The binder covers a largely nonpolar stretch of helix and the loop that follows it, where an aspartate offers a charged partner for hydrogen bonds. This surface belongs to the XRE-family helix-turn-helix domain of a DNA-binding transcriptional regulator from Nocardiaceae. The binder is a 122-residue nanobody, numbered sequentially and not by an antibody scheme. All structures and binding effects described here are computed, not measured.

Target sequence: MHTTVRTHTLARMSKAPEIKIHHRMRIAREEAGFEQGQLAELVGVSRNTISAAEKGRTAPRRILINAWAVACDVPVDWLITGETQT

Starting nanobody: QVQLQESGGGSVQPGGSLTLSCAASGYTFSSYPTGWFRQAPGKENEGVAAISRSGVSTTYADSVKGRFTISRDNAKDTVYLRMNSLKPEDTAIYYCASPGFNFLTGRVNSYWGQGTQVTVSS

A model of the two together, with the target as the first chain:
Amino acid sequence: MHTTVRTHTLARMSKAPEIKIHHRMRIAREEAGFEQGQLAELVGVSRNTISAAEKGRTAPRRILINAWAVACDVPVDWLITGETQT
Amino acid sequence: QVQLQESGGGSVQPGGSLTLSCAASGYTFSSYPTGWFRQAPGKENEGVAAISRSGVSTTYADSVKGRFTISRDNAKDTVYLRMNSLKPEDTAIYYCASPGFNFLTGRVNSYWGQGTQVTVSS
Repeated sequence: MHTTVRTHTLARMSKAPEIKIHHRMRIAREEAGFEQGQLAELVGVSRNTISAAEKGRTAPRRILINAWAVACDVPVDWLITGETQT
Repeated sequence: QVQLQESGGGSVQPGGSLTLSCAASGYTFSSYPTGWFRQAPGKENEGVAAISRSGVSTTYADSVKGRFTISRDNAKDTVYLRMNSLKPEDTAIYYCASPGFNFLTGRVNSYWGQGTQVTVSS
């Protein structure tokens, strides 16, 4: 009986969800200390635009991504890819 | 009281360079992003460049990418706009704004200064 094989099988079945750009956008806002309305004012868009981007309902255009990164003081490359390069 | 004062404008020939400065006082400058926008005669406001509070992130209008550089010195409460390869289309009054920037819409939701004139003509 090979219980180690079943242990490896269970490990491969445990997958955390992929962290996507819309998750990092929300993380950036929350870590910067903004509510959605405050970020909307800073970026110059509607609150609904912020909400849609954070829910992944819209693919954000590069200009929105850039404004978000500036407002939240995060590297734009991290926002786009999740990489911690500067 | 909050004050933003732009300086460094002037007249130059096409291809010339200028560096604008924006001195801030009356608030915690280092806690907020700062942006530059411009208004040419008869035109709507245009976002030019913006920089995050630490400077880790910057963004530029497509019309100025590669020619303009925004930077900041938080110890001096100052933001800069270095403008190279100036064109007649860059002629405008330039304003800095903080803490908000309206790069996407041209709206200004913040304090802003009196502006500094940049004129590019042959």

At the start, the nanobody's CDR2 surrounds target D73: S52 and S54 hydrogen-bond to it, R53 forms a salt bridge, and V56 lies alongside. Binder S52, S57, T59 and F101 gather around target V70, while F103 and L104 of CDR3 meet target I63. Each mutant is made from, and compared with, the parent, meaning the best design so far.

## Mutant 1: F103R

In a word, the prediction for F103R is worse. The CDR3 phenylalanine rests against target I63, whereas the arginine finds no lasting partner. A charged side chain is probably a poor substitute for a ring beside isoleucine, and the parent stays.

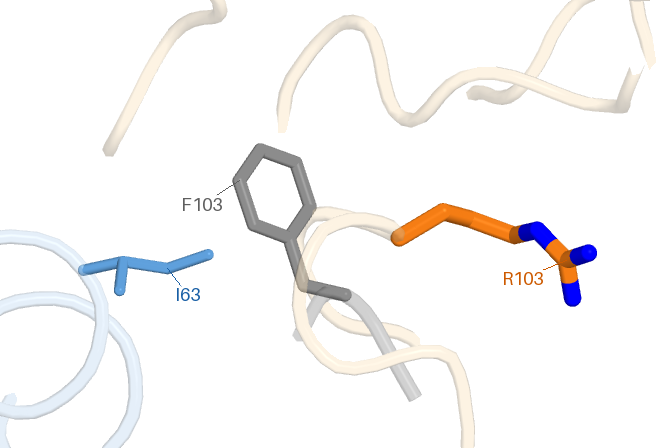
F103R beside target I63, with the old side chain in gray, the new one in orange and target residues in blue. Here and below, any dashes link polar atoms that lie close in one sampled model; the description keeps to bonds found in a majority of the models.

## Mutant 2: P33S/S57N/N109P

It seems from the modelling that P33S/S57N/N109P binds far less strongly than the parent. Binder S57 sits against target A69 and V70, while P33 in CDR1 and N109 in CDR3 only graze the target. The mutant has no reliable placement, so the contacts cannot say which edit is responsible.

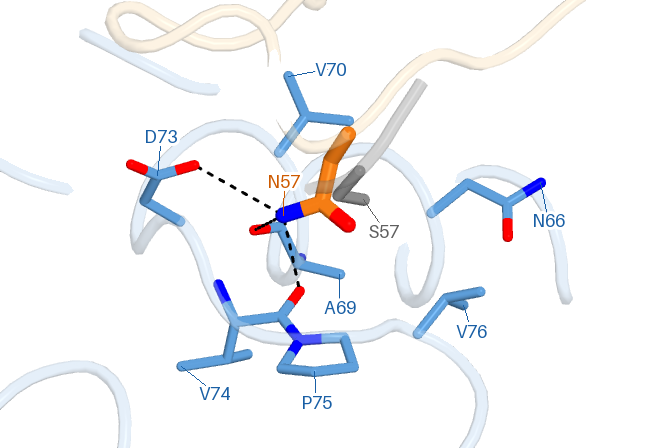
S57N among target A69, V70, D73, V74 and V76.

## Mutant 3: S52Q

According to the prediction, S52Q binds far worse than the parent. The serine touches target V70 and hydrogen-bonds to D73; with glutamine, no convincing complex forms. Glutamine can also donate a hydrogen bond, so its extra length is the likely problem.

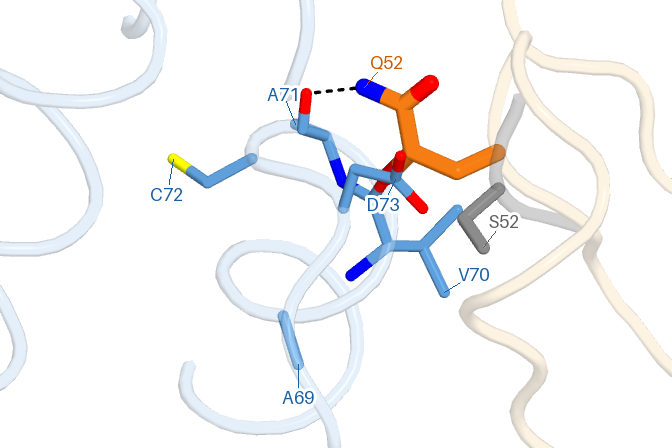
S52Q beside target residues A69 through D73.

## Mutant 4: P33S/S57T/P99R

The P33S/S57T/P99R mutant is about the same as the parent in predicted binding. T57 keeps the contact with target A69 and V70 and adds hydrogen bonds to the backbone of V74 and V76. In CDR3, R99 bonds to the backbone of target E41 and L42, while binder position 33 stays marginal.

The nanobody shifts, gaining contact with target F34 but pulling its own F103 and L104 off target I63. Gains and losses may cancel, and the parent stays.

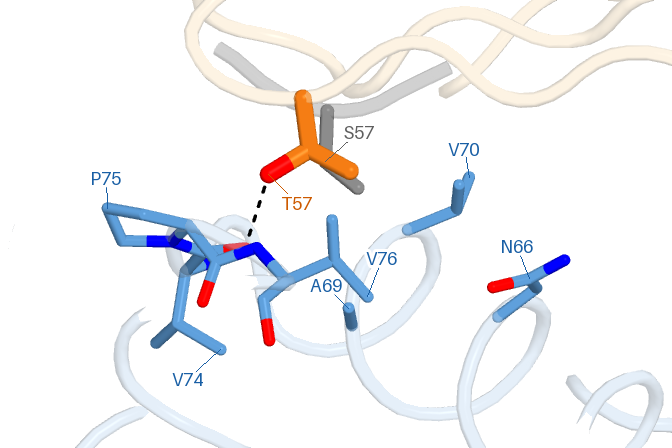
S57T with target A69, V70, V74 and V76.

## Mutant 5: I51L/S52D/S57G

The computed verdict on I51L/S52D/S57G is, in short, far worse. Binder I51 is peripheral, but S52 bonds to target D73 and S57 covers A69 and V70. The mutant cannot be placed with confidence. Aspartate may repel target D73, and glycine removes a packing side chain, but neither effect is isolated.

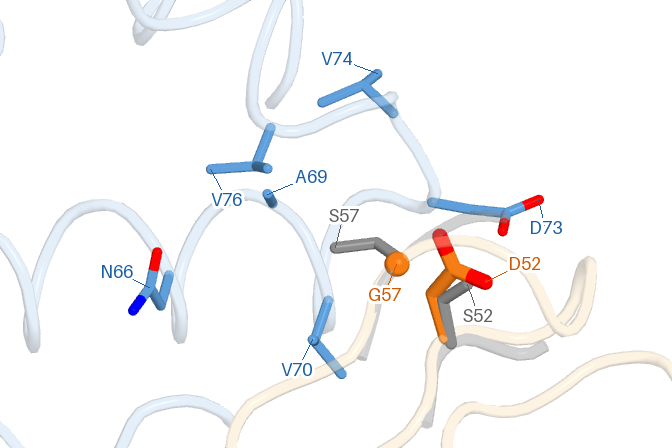
S57G and S52D, laid onto the parent's pose, near target A69, V70 and D73.

## Mutant 6: S54N/L104E

S54N/L104E appears in the calculation to bind much more weakly than the parent. It alters both ends of the interface, where S54 hydrogen-bonds to target D73 and L104 lies against target I63 and L64. No dependable pose remains. Either a larger side chain at the aspartate or a charge on the nonpolar patch could be responsible.

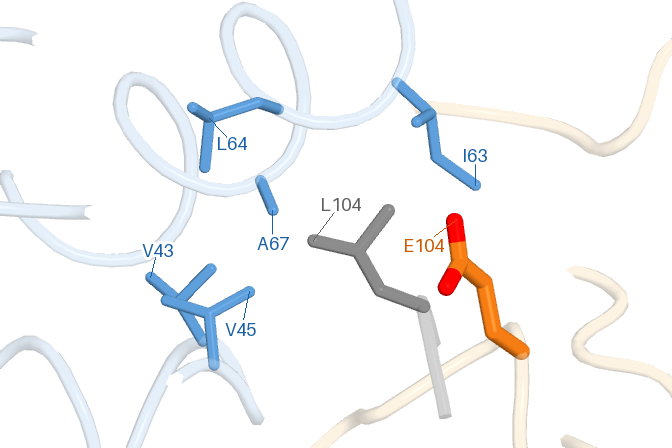
L104E near target V43, V45, I63, L64 and A67.

## Mutant 7: S52K/S54Y/T58W

The prediction puts S52K/S54Y/T58W far below the parent. Both serines that bond to target D73 are replaced, along with T58, which only brushes target V70, and the binding mode becomes uncertain. Lysine complements aspartate in charge, but the combined bulk plausibly prevents a close approach.

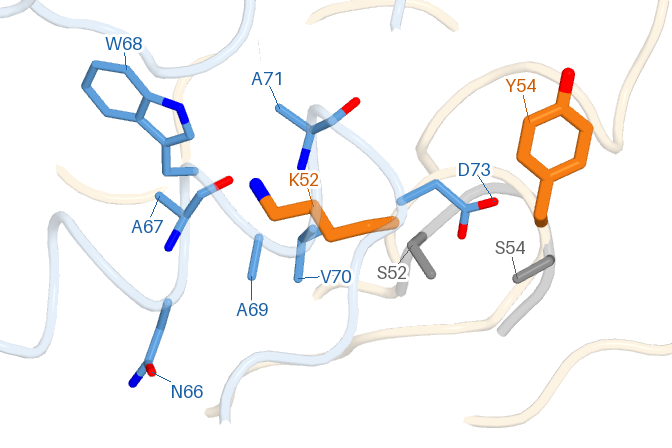
S52K and S54Y, laid onto the parent's pose, near target A69, V70, A71 and D73.

## Mutant 8: G55F/T58G/G100T

The G55F/T58G/G100T mutant is predicted to be a far weaker binder than the parent. The original residues only skim target D73, V70 and L42, respectively, so contacts do not explain why no trustworthy pose emerges. Each edit adds or removes a glycine, which may change the shapes that CDR2 and CDR3 can adopt.

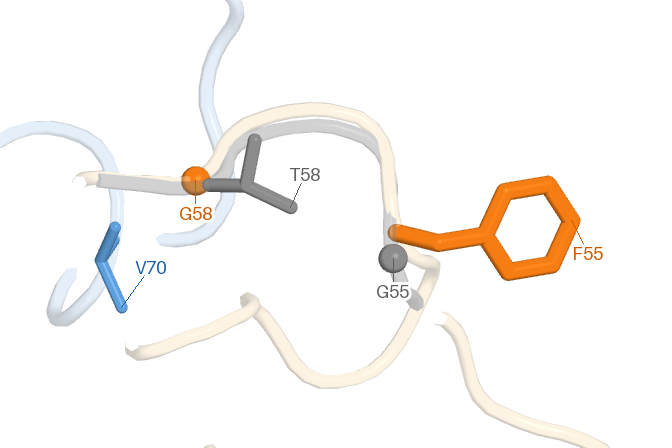
T58G and G55F with target V70.

## Mutant 9: F103R/L104E/R107K

One word sums up the prediction for F103R/L104E/R107K: worse. CDR3 gives up its packing against target I63 and L64. In the shifted pose, R103 just reaches target G33, K107 grazes target E41, and E104 has no stable partner. Binder P99 settles against target L42, apparently too little to repay the lost nonpolar contact.

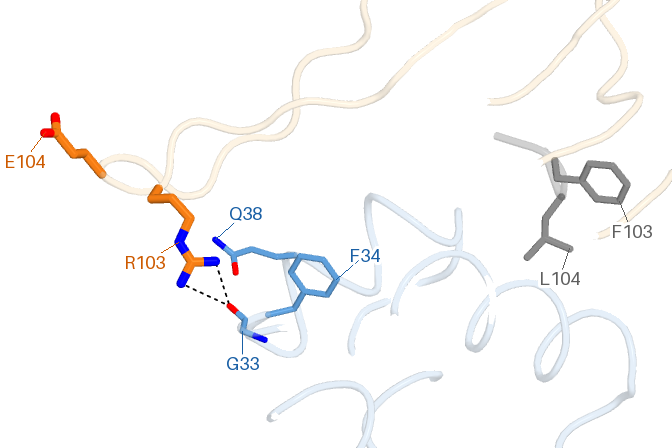
L104E and F103R near target G33, F34 and Q38, with the parent laid onto the new pose.

## Mutant 10: S57T/P99R/F103R

It seems that S57T/P99R/F103R binds more strongly than the parent in the model, and it becomes the new parent. T57 hydrogen-bonds to the backbone of target V74 and V76, R99 to that of E41 and L42, and R103 to that of A32 and G33. Arginine suits this role, since it can reach distant carbonyl oxygens and donate hydrogen bonds to them.

The pose shifts away from target I63. Binder P33 and A50 now meet target V70 as T59 leaves it, and F101 meets target F34. F103R, unfavorable alone, seems to find a use alongside the other edits.

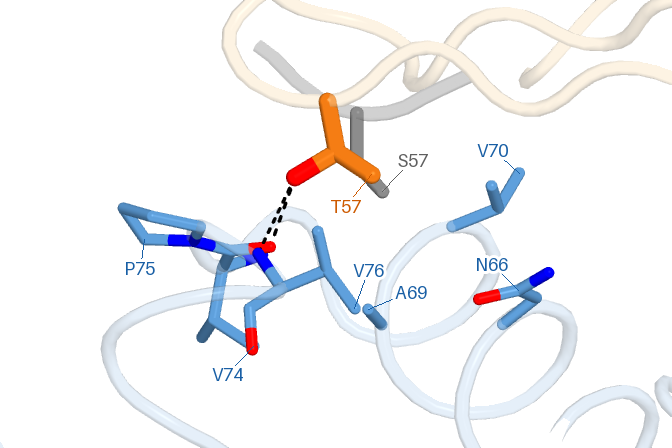
S57T beside target A69, V70, V74, P75 and V76.

## Mutant 11: S52I/T57S

By the prediction, S52I/T57S binds far worse than the new parent, with no well-defined complex. Isoleucine cannot replace the serine's hydrogen bond to target D73, and position 57 loses a methyl group near target A69 and V76. Since serine at 57 supports a pose in the starting design, S52I is the likelier cause.

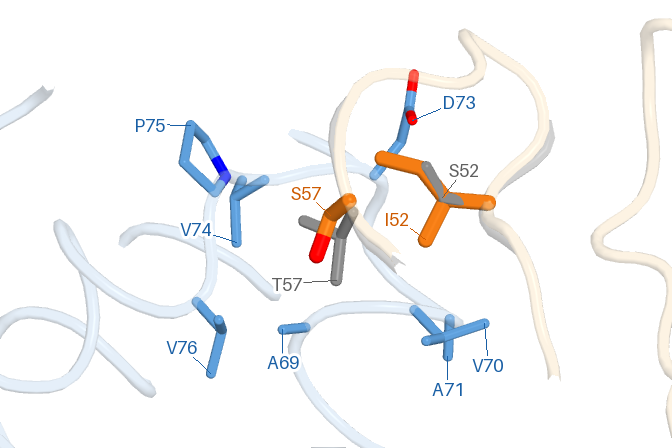
T57S and S52I, laid onto the parent's pose, near target A69, V70, D73 and V76.

## Mutant 12: T57L

The T57L mutant is expected to be a much weaker binder than the parent. Threonine combines packing against target A69 and V76 with hydrogen bonds to the target backbone. Leucine is larger and has no hydroxyl, and either difference could explain why the mutant finds no secure position.

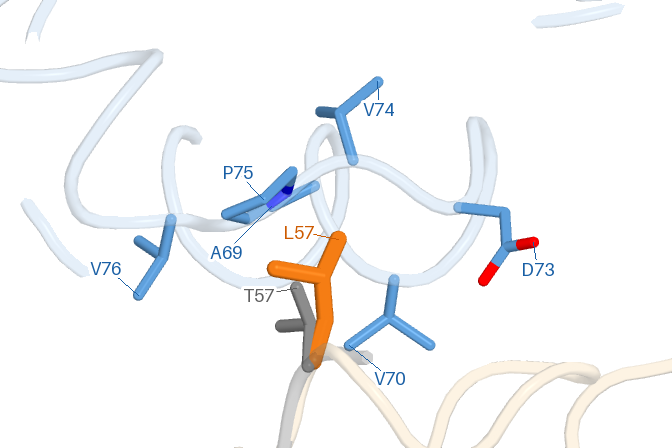
T57L, laid onto the parent's pose, near target A69, V70, V74 and V76.

## Mutant 13: P33S

In a word, P33S is predicted to be better, and it is carried forward. Serine makes less contact with target V70 than proline does, so the benefit is probably indirect, perhaps from a more pliable CDR1. Binder R53 gains a hydrogen bond to the backbone of target A71, and R99 takes over from F101 in packing against target L42.

This design differs from mutant 4 only by F103R, which suggests that R103 helps once S33, T57 and R99 are present.

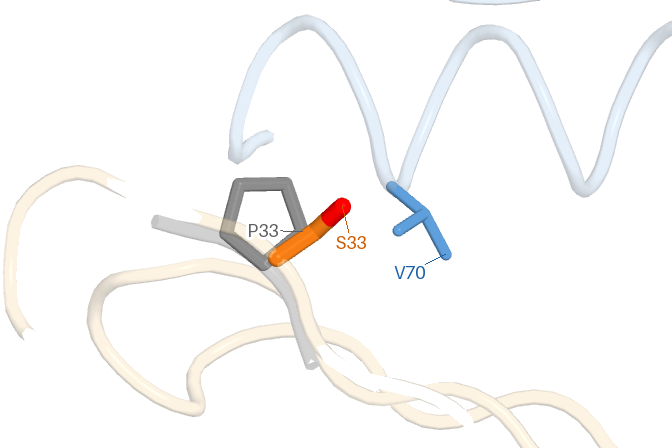
P33S beside target V70.

## Mutant 14: S52E

In the model, S52E appears to bind far less strongly than the parent. The hydroxyl that bonds to target D73 gives way to a longer, negatively charged side chain, and no credible pose results. Repulsion may contribute, but neutral glutamine also fares badly here, so size is a plausible common cause.

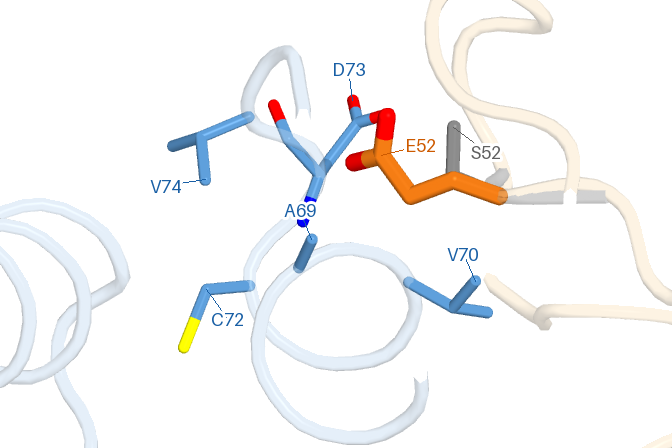
S52E, laid onto the parent's pose, near target V70, C72 and D73.

## Mutant 15: V56G/L104S

According to the prediction, V56G/L104S binds better than the parent, and both edits are kept. Glycine gives up the valine's packing against target D73, V74 and P75, and binder R53 loses its salt bridge. In exchange, T57 closes onto target V74 and T59 returns to target V70.

Position 104 has no persistent contact before or after. Glycine may let CDR2 settle differently, and serine may suit an exposed site better than leucine, but the credit cannot be divided.

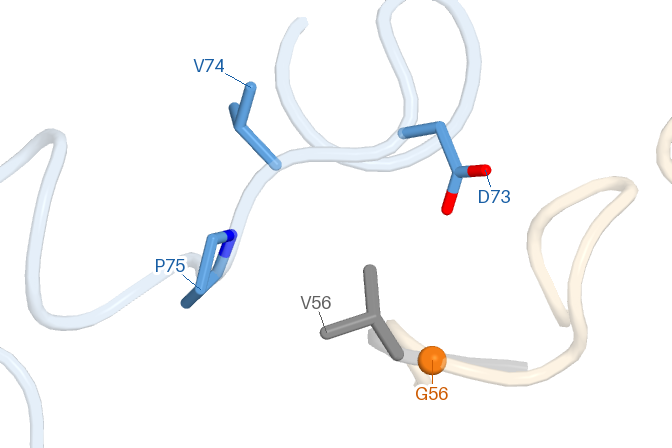
V56G beside target D73, V74 and P75.

## Mutant 16: A50Y/T58L/R99G

The A50Y/T58L/R99G mutant is computed to be a far weaker binder than the parent, and its placement is unresolved. Tyrosine may crowd target V70, where A50 fits, and glycine cannot make the arginine's bonds to the backbone of target E41 and L42. Binder T58 hardly reaches target V76, though its edit cannot be cleared either.

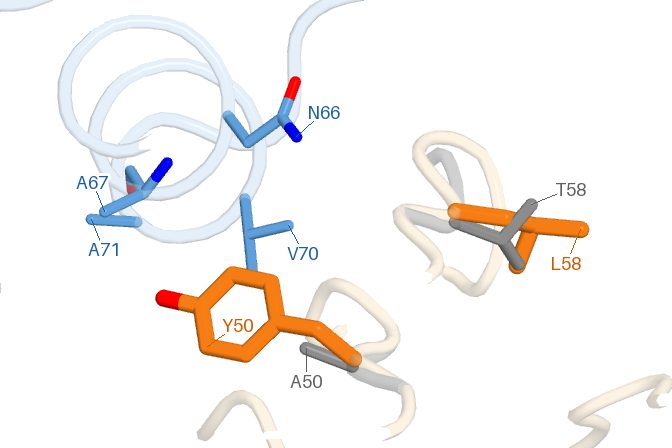
A50Y and T58L, laid onto the parent's pose, near target N66, A67, V70 and A71.

## Mutant 17: S54Y/T57Y

Put briefly, the prediction for S54Y/T57Y is far worse. In the parent, S54 bonds to target D73, and T57 nestles against target A69, V70 and V74 while bonding to the V74 backbone. The mutant yields no reliable complex, probably because aromatic rings cannot put their hydroxyls where these short side chains do.

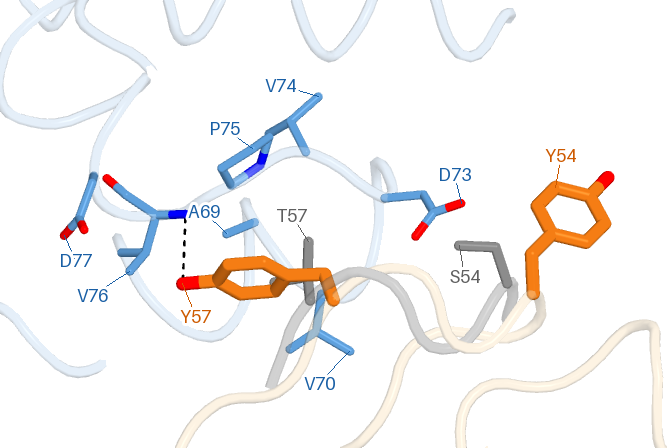
T57Y and S54Y near target A69, V70, D73 and V74.

## The final design

The best design is mutant 15, which carries P33S/V56G/S57T/P99R/F103R/L104S. It is predicted to bind far better than the starting nanobody, and its interface is modelled with confidence.

Final nanobody: QVQLQESGGGSVQPGGSLTLSCAASGYTFSSYSTGWFRQAPGKENEGVAAISRSGGTTTYADSVKGRFTISRDNAKDTVYLRMNSLKPEDTAIYYCASRGFNRSTGRVNSYWGQGTQVTVSS

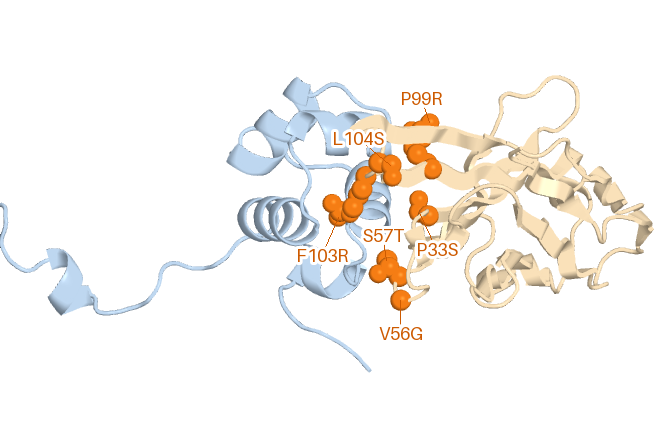
The final complex, with the target in pale blue, the binder in pale orange and side chains that differ from the start as orange spheres.

## What this target wants

The predictions favor small hydroxyl side chains in CDR2: serines at 52 and 54 to hydrogen-bond to target D73, and threonine at 57 to pack against target A69 and V70 while bonding to the V74 backbone. Binder A50 and T59 complete the cover of V70, and R53 bonds to the backbone of target A71. Serine at 33, and glycine at 56 together with serine at 104, are favored despite making little direct contact.

In CDR3, the favored arrangement has R99 bonding to the backbone of target E41 and L42, V108 packing against the same residues, and F101 lying on target F34 and Q38. Arginine at 103 is favored only in designs that also have T57 and R99; in the starting pose, phenylalanine against target I63 does better.

The clearest things to avoid are longer side chains at binder position 52 and leucine at 57. Combinations that enlarge 50 or 54, or replace the glycines at 55 and 100, are also predicted to bind far worse, although no single edit in them is isolated as the cause.